The target is a DNA-binding transcriptional regulator of the GntR family from Thermomonosporaceae, possibly just one domain of it.

Target sequence: MTRRTAWGTYTRITAALRQRITDGTYATGSCLPSEAALCAEFGVARTTVRRALSTLQDEALITVRPGVGRCVQDDAAQPRTRSEHIAANLRHQIETGRFQPGDPLPSEAQLSRRYGVSRSTARTALKALEAAGLVTCVHGKGRYVRQDVPR

Its site spans an arginine-rich helix and a loop farther along the chain. The binder was a helical minibinder of 69 residues.

Starting sequence: PSPELRELFRRFRRGDIDEDEFYHLLELAEMEGRTDVLYYIARNIPPALRHVFYTVFGDDEELRRAMNQ

Here is the predicted structure of the unmutated complex.
């Protein structure tokens, strides 16, 4: 059986979209095709497209603009530190509910592997979220989304 | 369900699934129309994998509710 795993297909799509962003096929500030259009182009399920787009967002190559869509980041090659980028991405996920109050955040090791950074860079990002009051550190356990008590 | 879906679902239930495998599990369940599997996953998702589920199904109100109980 000739098989392409979801991993191989997702990686190929991510690389293709990354190349279109970096070579200017998708201009800075312009919007990517819709999820449906990307599914049709690559012949893949929505899950695979969403994973690829999430990866590009993690890499600061695209951003979500409310009411507009997913767009090429203006500063995709430029000067946010890697820890600031990771913190911004995690903050966005907390604010949109992808991480819920009480959820564990990825470990320093997981973030290091995911973003291709040192553990100390990943730690700096997590500390920034802690300083911003979004997460709490439980000694020996890791970091968790802080419980908010809205009234 | 396909043999691959069954194997990945078994790994999920045992807690022996990494993020790559979990993405693949969600893809297979969606492609095969197995909403019963997706609801089970939503109701039993370990906190560390919740962000993956939201990446894929965060706009699905019914699955989101199942995850939040």
């Amino acid at each position: 059986m000739t098989r392409r795993t979801a991993w191989g297909t997702y990686t190929r799509i991510t690389a293709a979209l990354r190349q279109r962003i970096t070579d200017g096929t998708y201009a800075t500030g312009s919007c990517l095709p819709s999820e449906a259009a990307l599914c049709a182009e690559f012949g893949v399920a929505r899950t695979t497209v969403r994973r690829a787009l999430s990866t590009l967002q993690d890499e600061a190559l695209i951003t979500v603009r409310p009411g507009v869509g997913r767009c090429v980041q203006d500063d995709a090659a430029q000067p946010r530190t890697r820890s600031e980028h990771i913190a911004a991405n995690l903050r966005h996920q907390i604010e949109t509910g992808r991480f819920q109050p009480g959820d564990p955040l990825p470990s320093e090791a997981q973030l290091s592997r995911r973003y291709g950074v040192s553990r100390s860079t990943a730690r700096t990002a997590l500390k920034a979220l802690e300083a911003a009051g979004l997460v709490t550190c439980v000694h020996g356990k890791g970091r968790y989304v802080r419980q908010d008590v809205p009234r | 369900p396909s043999p691959e879906l069954r194997e990945l679902f078994r790994r999920f239930r045992r807690g022996d699934i990494d993020e790559d495998e979990f993405y693949h599990l969600l893809e297979l369940a969606e492609m095969e129309g197995r909403t019963d599997v997706l609801y089970y996953i939503a109701r039993n998702i370990p906190p560390a994998l919740r962000h993956v589920f939201y990446t894929v199904f965060g706009d699905d109100e019914e699955l989101r509710r199942a995850m939040n109980q």

All structures and binding outcomes here were computed, and none was measured. At the start, the binder's second helix lay against the target stretch from Ala45 to Arg51, while its fourth helix reached both that stretch and the target loop from Arg98 to Asp103. Each design was built on, and compared with, the best one so far, called the baseline.

## Design 1

Consider Tyr23Asn, Glu30Leu and Tyr54Glu, which together worsened predicted binding. No reliable bound arrangement emerged. Binder Tyr23 had rested on target Arg51, Glu30 had paired with target Arg46, and Tyr54 had covered target Arg98 and Gln100. Removing two rings and a salt bridge probably stripped support from both halves of the site.

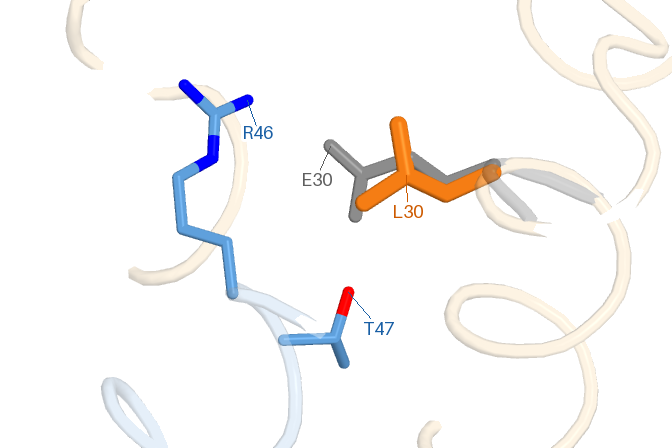
Glu30Leu is overlaid on the earlier pose, with the old side chain gray, the new one orange, and target Arg46 and Thr47 blue. Here and below, any dashes link polar atoms that lie close in one sampled model; the text goes by what most predictions agree on, which may be fewer bonds.

## Design 2

With Leu26Phe, Glu27Asp and Glu30Asp, modelled binding diminished and the binder's placement became uncertain. The glutamates had reached target Arg46, Thr47 and Thr48, and aspartates, one carbon shorter, may have fallen short. The larger ring replacing Leu26, which only grazed target Thr47, could also have contributed.

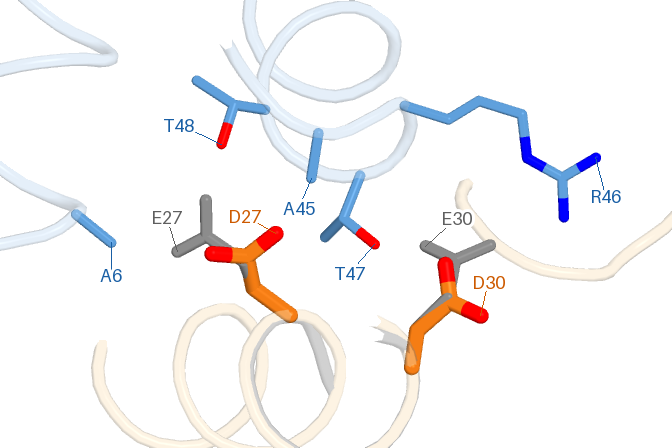
Glu27Asp and Glu30Asp are overlaid on the earlier pose beside target Arg46, Thr47 and Thr48.

## Design 3

The Tyr23Trp and Tyr54Trp mutant looked like an improvement in the prediction and became the baseline. Binder Trp23 kept the contact with target Arg51 and added Thr47, while binder Trp54 stayed on target Arg98 but gave up Gln100. Binder Glu30 gained a hydrogen bond to the backbone of target Thr47, and binder Asp20 left target Trp7. Broad indole rings suit arginine side chains, which may explain the gain, though neither substitution was tested alone.

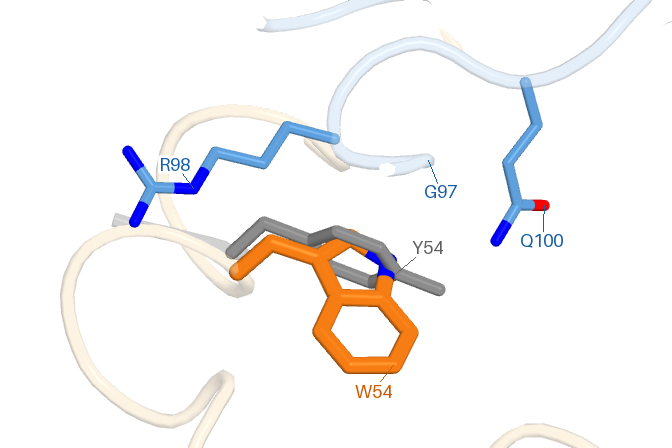
Tyr54Trp is shown with target Gly97, Arg98 and Gln100.

## Design 4

Consider Asp20Thr and Leu26Met, which left predicted binding about the same and were not kept. Threonine gave up the salt bridge to target Arg51, and methionine, like leucine, only brushed target Thr47. Binder His51 gained contact with target Arg98. Either the lost bridge mattered little or something made up for it.

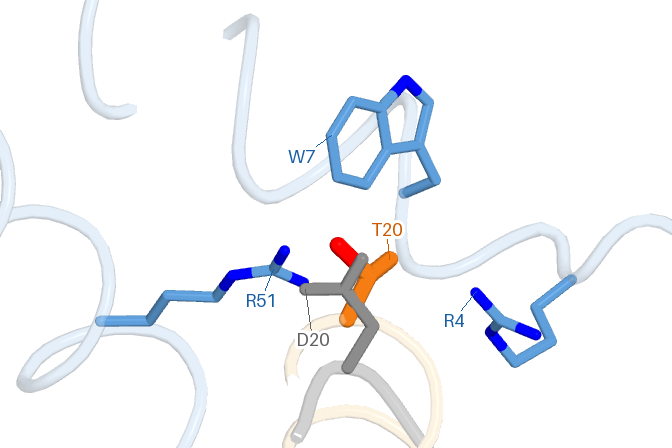
Asp20Thr is shown with target Arg4, Trp7 and Arg51.

## Design 5

The mutant carried Ala48Gly, His51Arg and Val56Leu; computed binding weakened, leaving no dependable pose. Binder His51 had lain against target Phe99, and binder Val56 against target Thr47. Glycine may have loosened the fourth helix, and arginine brought positive charge toward a basic surface, but these effects could not be separated.

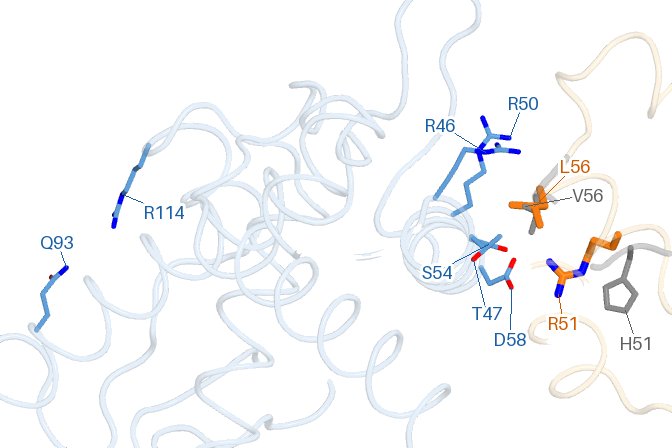
Val56Leu and His51Arg are shown with target Arg46, Thr47, Arg50 and Arg114.

## Design 6

Honestly, the Glu4Gln, Glu27Lys and Ala48Val mutant looked like a wash in the model, so the baseline stayed. Binder Lys27 lost the hydrogen bond to target Thr48 but lay against target Ala45 and Thr47, suggesting that this position did not need an acid. Binder position 4 had no lasting contact either way, and position 48 still only skimmed target Pro104.

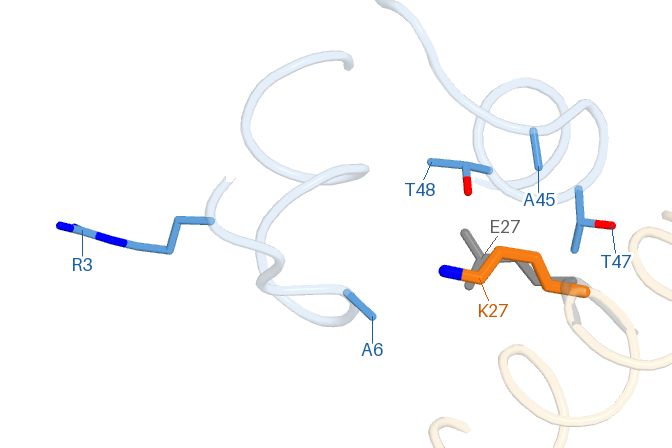
Glu27Lys is shown with target Ala45, Thr47 and Thr48.

## Design 7

Consider Arg6Glu and Thr55Asp, which greatly improved predicted binding and were both carried forward. Binder Thr55 had scarcely reached the target. Asp55 formed a salt bridge with target Arg98, a hydrogen bond with target Ser54 and a backbone hydrogen bond with target Arg50, linking the two halves of the site. Binder Trp23, His51 and Trp54 also gained packing, although binder Glu19 lost a bridge to target Arg114.

Asp55 was the likelier cause, since binder position 6 made no steady contact before or after. Still, reversing the charge there could have helped from a distance.

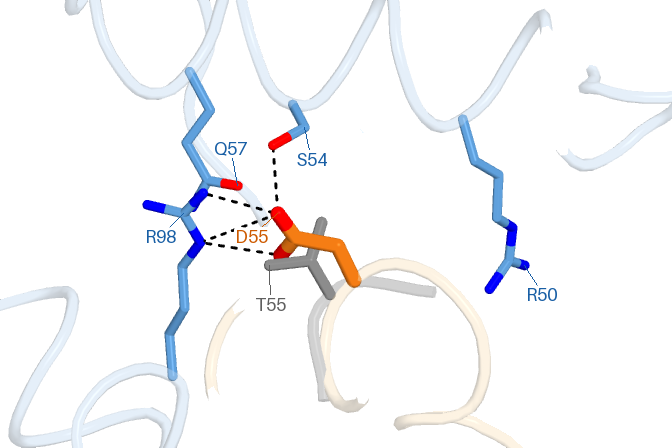
Thr55Asp is shown with target Arg50, Ser54, Gln57 and Arg98.

## Design 8

With Pro47Phe and His51Asp, modelled binding fell sharply and no convincing complex formed. Binder Pro47 had sat against target Asp103, and binder His51 against target Arg98 and Phe99. Losing the histidine ring or the rigid proline may have undone the fit to the loop, despite the added negative charge.

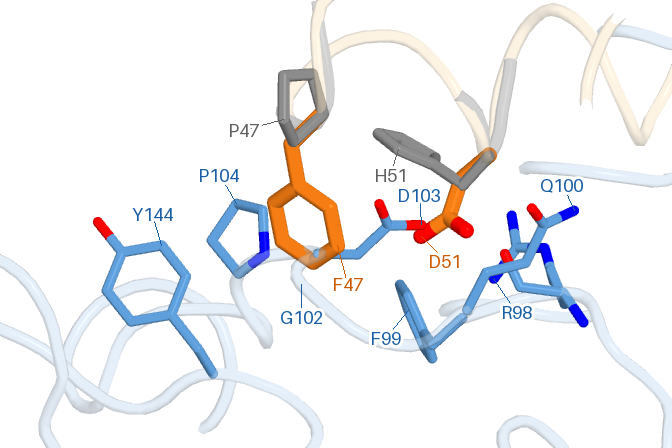
Pro47Phe and His51Asp are overlaid on the earlier pose beside target Arg98, Phe99 and Asp103.

## Design 9

The Asp55Lys and Asn68Leu mutant looked like a step backward in the prediction. Binder Lys55 held on to target Ser54 and paired with target Asp58, but lost target Arg98 and approached the positive charge of target Arg114. Binder Trp23 also lost packing. The new contact between binder Leu68 and target Gln100 apparently did not compensate.

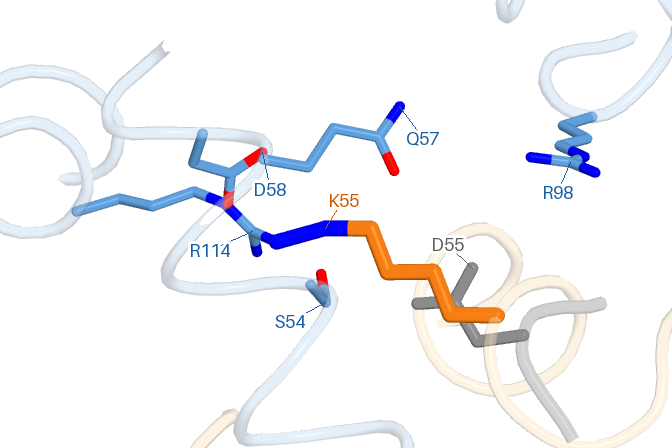
Asp55Lys is shown with target Ser54, Asp58, Arg98 and Arg114.

## Design 10

Consider Glu27Asp and Asp59Lys, which made computed binding far worse. Binder Asp27 still touched target Thr47 and hydrogen-bonded to it, but binder Lys59 lost the salt bridge to target Arg50. Backbone hydrogen bonds from binder Asp55 to target Arg50 and from binder Val56 to target Arg46 also vanished. The charge reversal plausibly unseated this end of the fourth helix.

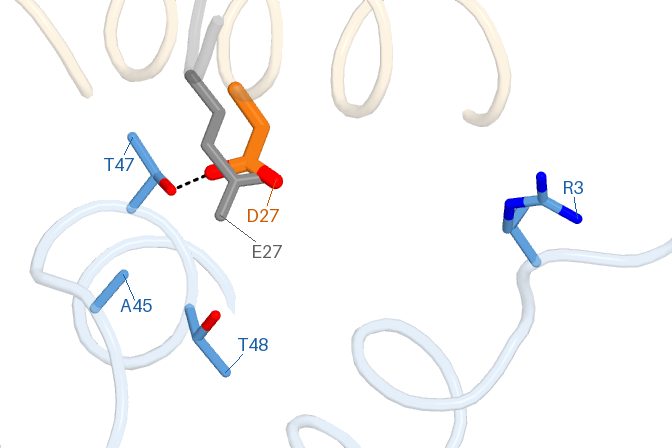
Glu27Asp is shown with target Ala45, Thr47 and Thr48.

## Design 11

The mutant carried Glu30Asn and Asp59Tyr; predicted binding dropped steeply, and the binder could not be placed with confidence. The two acids had paired with target Arg46 and Arg50, respectively. Neutral replacements cannot form those bridges, so at least one pairing was probably important.

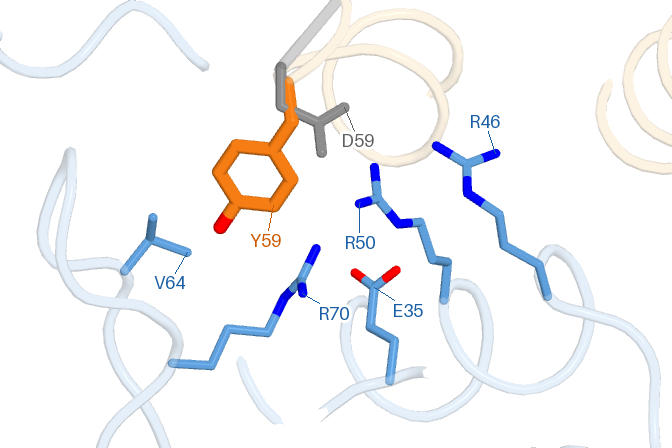
Asp59Tyr is overlaid on the earlier pose beside target Glu35, Arg46 and Arg50.

## Design 12

Honestly, the Pro47Tyr and Arg50Asn mutant looked like a large step backward in the model, with no settled pose. The binder's own Arg50 had formed a salt bridge with target Asp103 and a hydrogen bond to the backbone of target Pro101. Short, neutral asparagine was unlikely to do both, though replacing binder Pro47 may also have hurt.

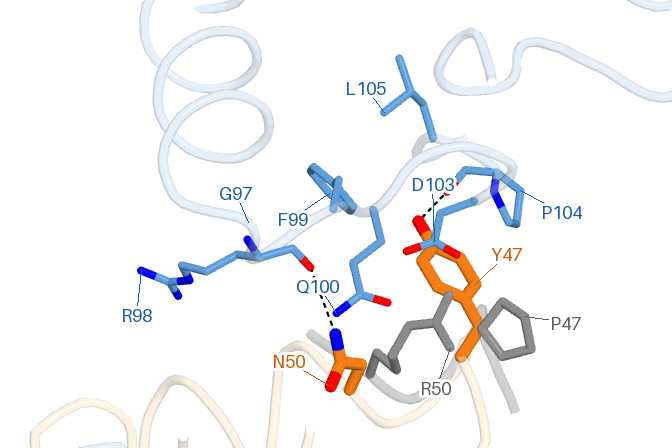
Binder Pro47Tyr and Arg50Asn are shown with target Phe99, Gln100 and Asp103.

## Design 13

Consider Trp54Tyr and Asp55Val, which worsened predicted binding. Tyrosine only grazed target Gln100, whereas tryptophan had covered target Gly97 and Arg98. Valine fitted against target Arg50, Ser54 and Arg98 and kept the backbone hydrogen bond, but lacked aspartate's salt bridge and side-chain hydrogen bond. Filling the space was seemingly not enough.

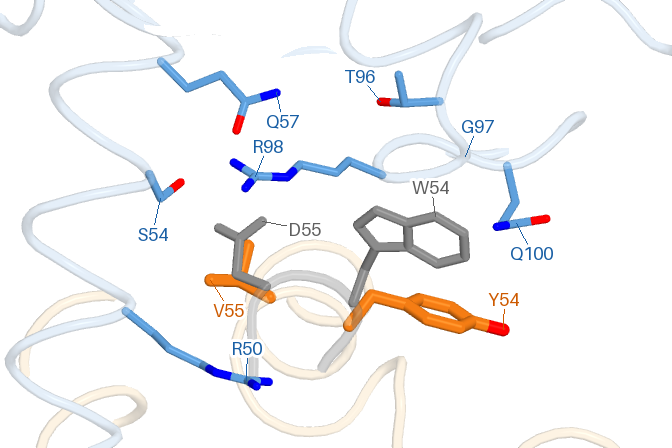
Asp55Val and Trp54Tyr are shown with target Arg50, Ser54, Arg98 and Gln100.

## Design 14

With Glu32Gln, Ile45Val and Phe57Tyr, modelled binding was enhanced, and all three entered the baseline. The contacts did not explain why. Binder positions 32 and 45 had no steady partners, and Tyr57 touched target Arg46 and Arg50 as lightly as phenylalanine had. Binder Trp23 and Glu30 even lost contacts with target Thr47, while binder Asp59 came near the like charge of target Glu35.

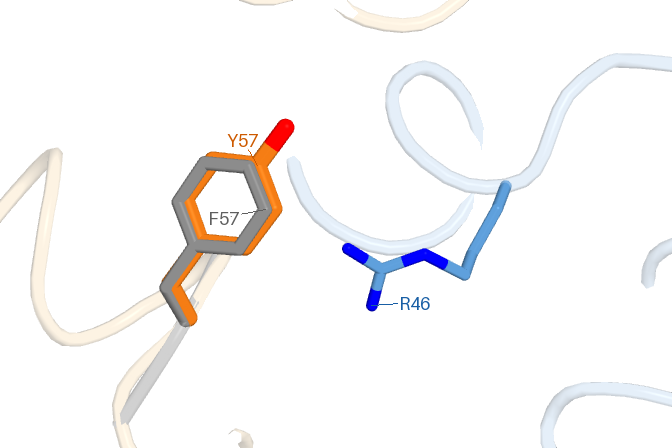
Phe57Tyr is shown with target Arg46.

## Design 15

The Ala48Trp and His51Trp mutant looked like a major setback in the prediction. Both rings found partners, Trp48 on target Gln110 and Trp51 on target Arg114. However, the histidine's packing on target Arg98 and Phe99 was gone, as was the hydrogen bond from binder Arg50 to target Pro101. The added bulk appeared to trade valuable loop contacts for poorer ones.

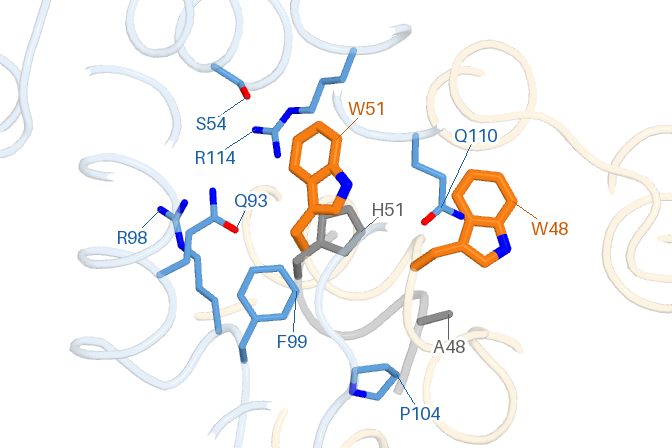
His51Trp and Ala48Trp are shown with target Arg98, Phe99, Gln110 and Arg114.

## Design 16

Consider Glu30Ser and Val56Leu, which lowered computed binding. Serine gave up the salt bridge to target Arg46. Leucine added packing against target Thr47 and Arg50 but lost valine's backbone hydrogen bond to target Arg46, and binder Asp55 lost its own to target Arg50. These polar losses probably outweighed the extra packing.

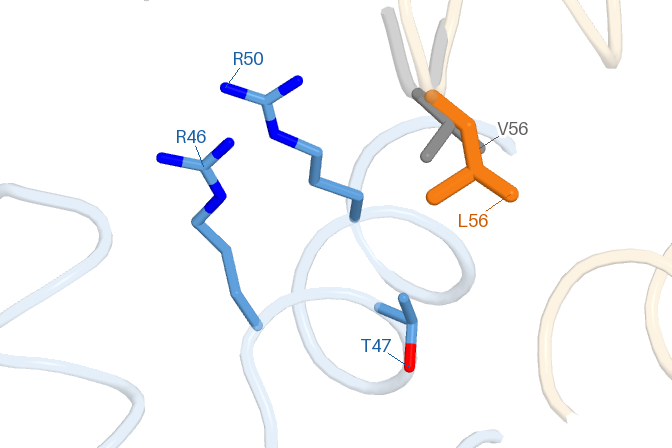
Val56Leu is shown with target Arg46, Thr47 and Arg50.

## Design 17

The mutant carried Trp23Glu and Trp54Tyr; predicted binding diminished greatly, with no trustworthy arrangement. Binder Trp23 had spread over target Arg50, Arg51 and Ser54, and binder Trp54 over target Gly97 and Arg98. Glutamate offered a complementary charge, but both replacements had less surface, which likely mattered more.

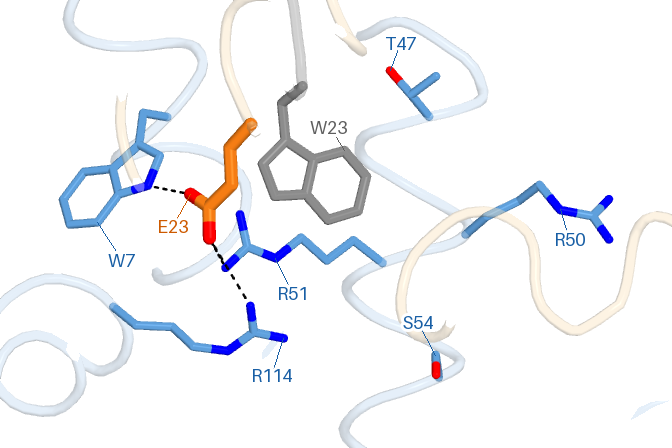
Trp23Glu is shown with target Arg50, Arg51 and Ser54.

## Design 18

Honestly, the Trp23Glu and Asp59Glu mutant looked far worse in the model, and its position on the target was unresolved. Binder Trp54 remained this time, and position 59 stayed acidic, strengthening the case for a ring at position 23. Even so, the longer Glu59 may have disturbed the bridge to target Arg50 or crowded target Glu35.

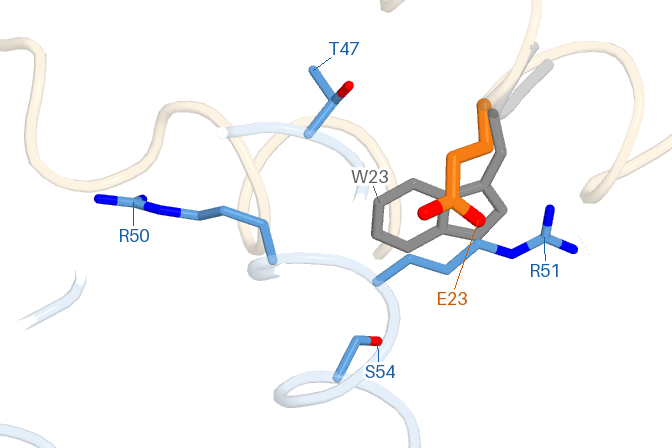
Trp23Glu is overlaid on the earlier pose beside target Thr47, Arg50, Arg51 and Ser54.

## The best design and its lessons

Design 14 was the best overall, with predicted binding far better than at the start and a confidently modelled interface. It carried Arg6Glu, Tyr23Trp, Glu32Gln, Ile45Val, Tyr54Trp, Thr55Asp and Phe57Tyr.

Final sequence: PSPELEELFRRFRRGDIDEDEFWHLLELAEMQGRTDVLYYIARNVPPALRHVFWDVYGDDEELRRAMNQ

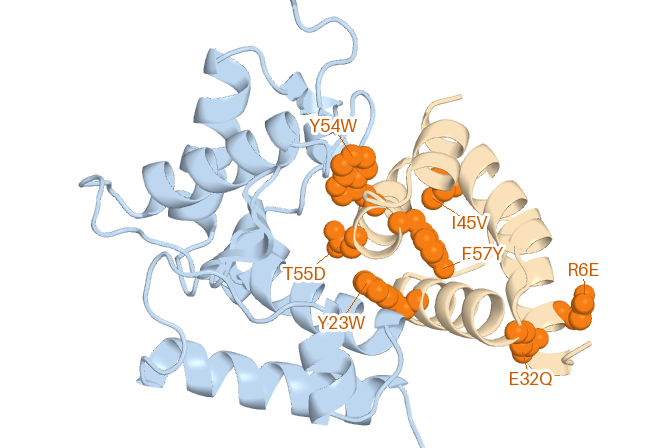
The final complex is shown with the target pale blue, the binder pale orange and the side chains that differ from the start as orange spheres.

The predictions favored a binder that met the target's arginines with both broad rings and well-placed acids, although substitutions always came in groups, so each position's role is an inference. Tryptophan was preferred at binder position 23, against target Arg50 and Arg51, and at position 54, against target Arg98. Binder Asp55 joined target Ser54 to Arg98, while binder Glu30 and Asp59 paired with target Arg46 and Arg50. The favored designs also kept binder Pro47, Arg50 and His51 along the target loop, and binder Val56 against the target helix.

Binder positions 4, 20, 26 and 27 tolerated some change without predicted gain. The predictions argued against shrinking the tryptophans, neutralizing or reversing the acids at binder positions 30, 55 and 59, and adding bulk to the fourth helix at the expense of its loop contacts and backbone hydrogen bonds.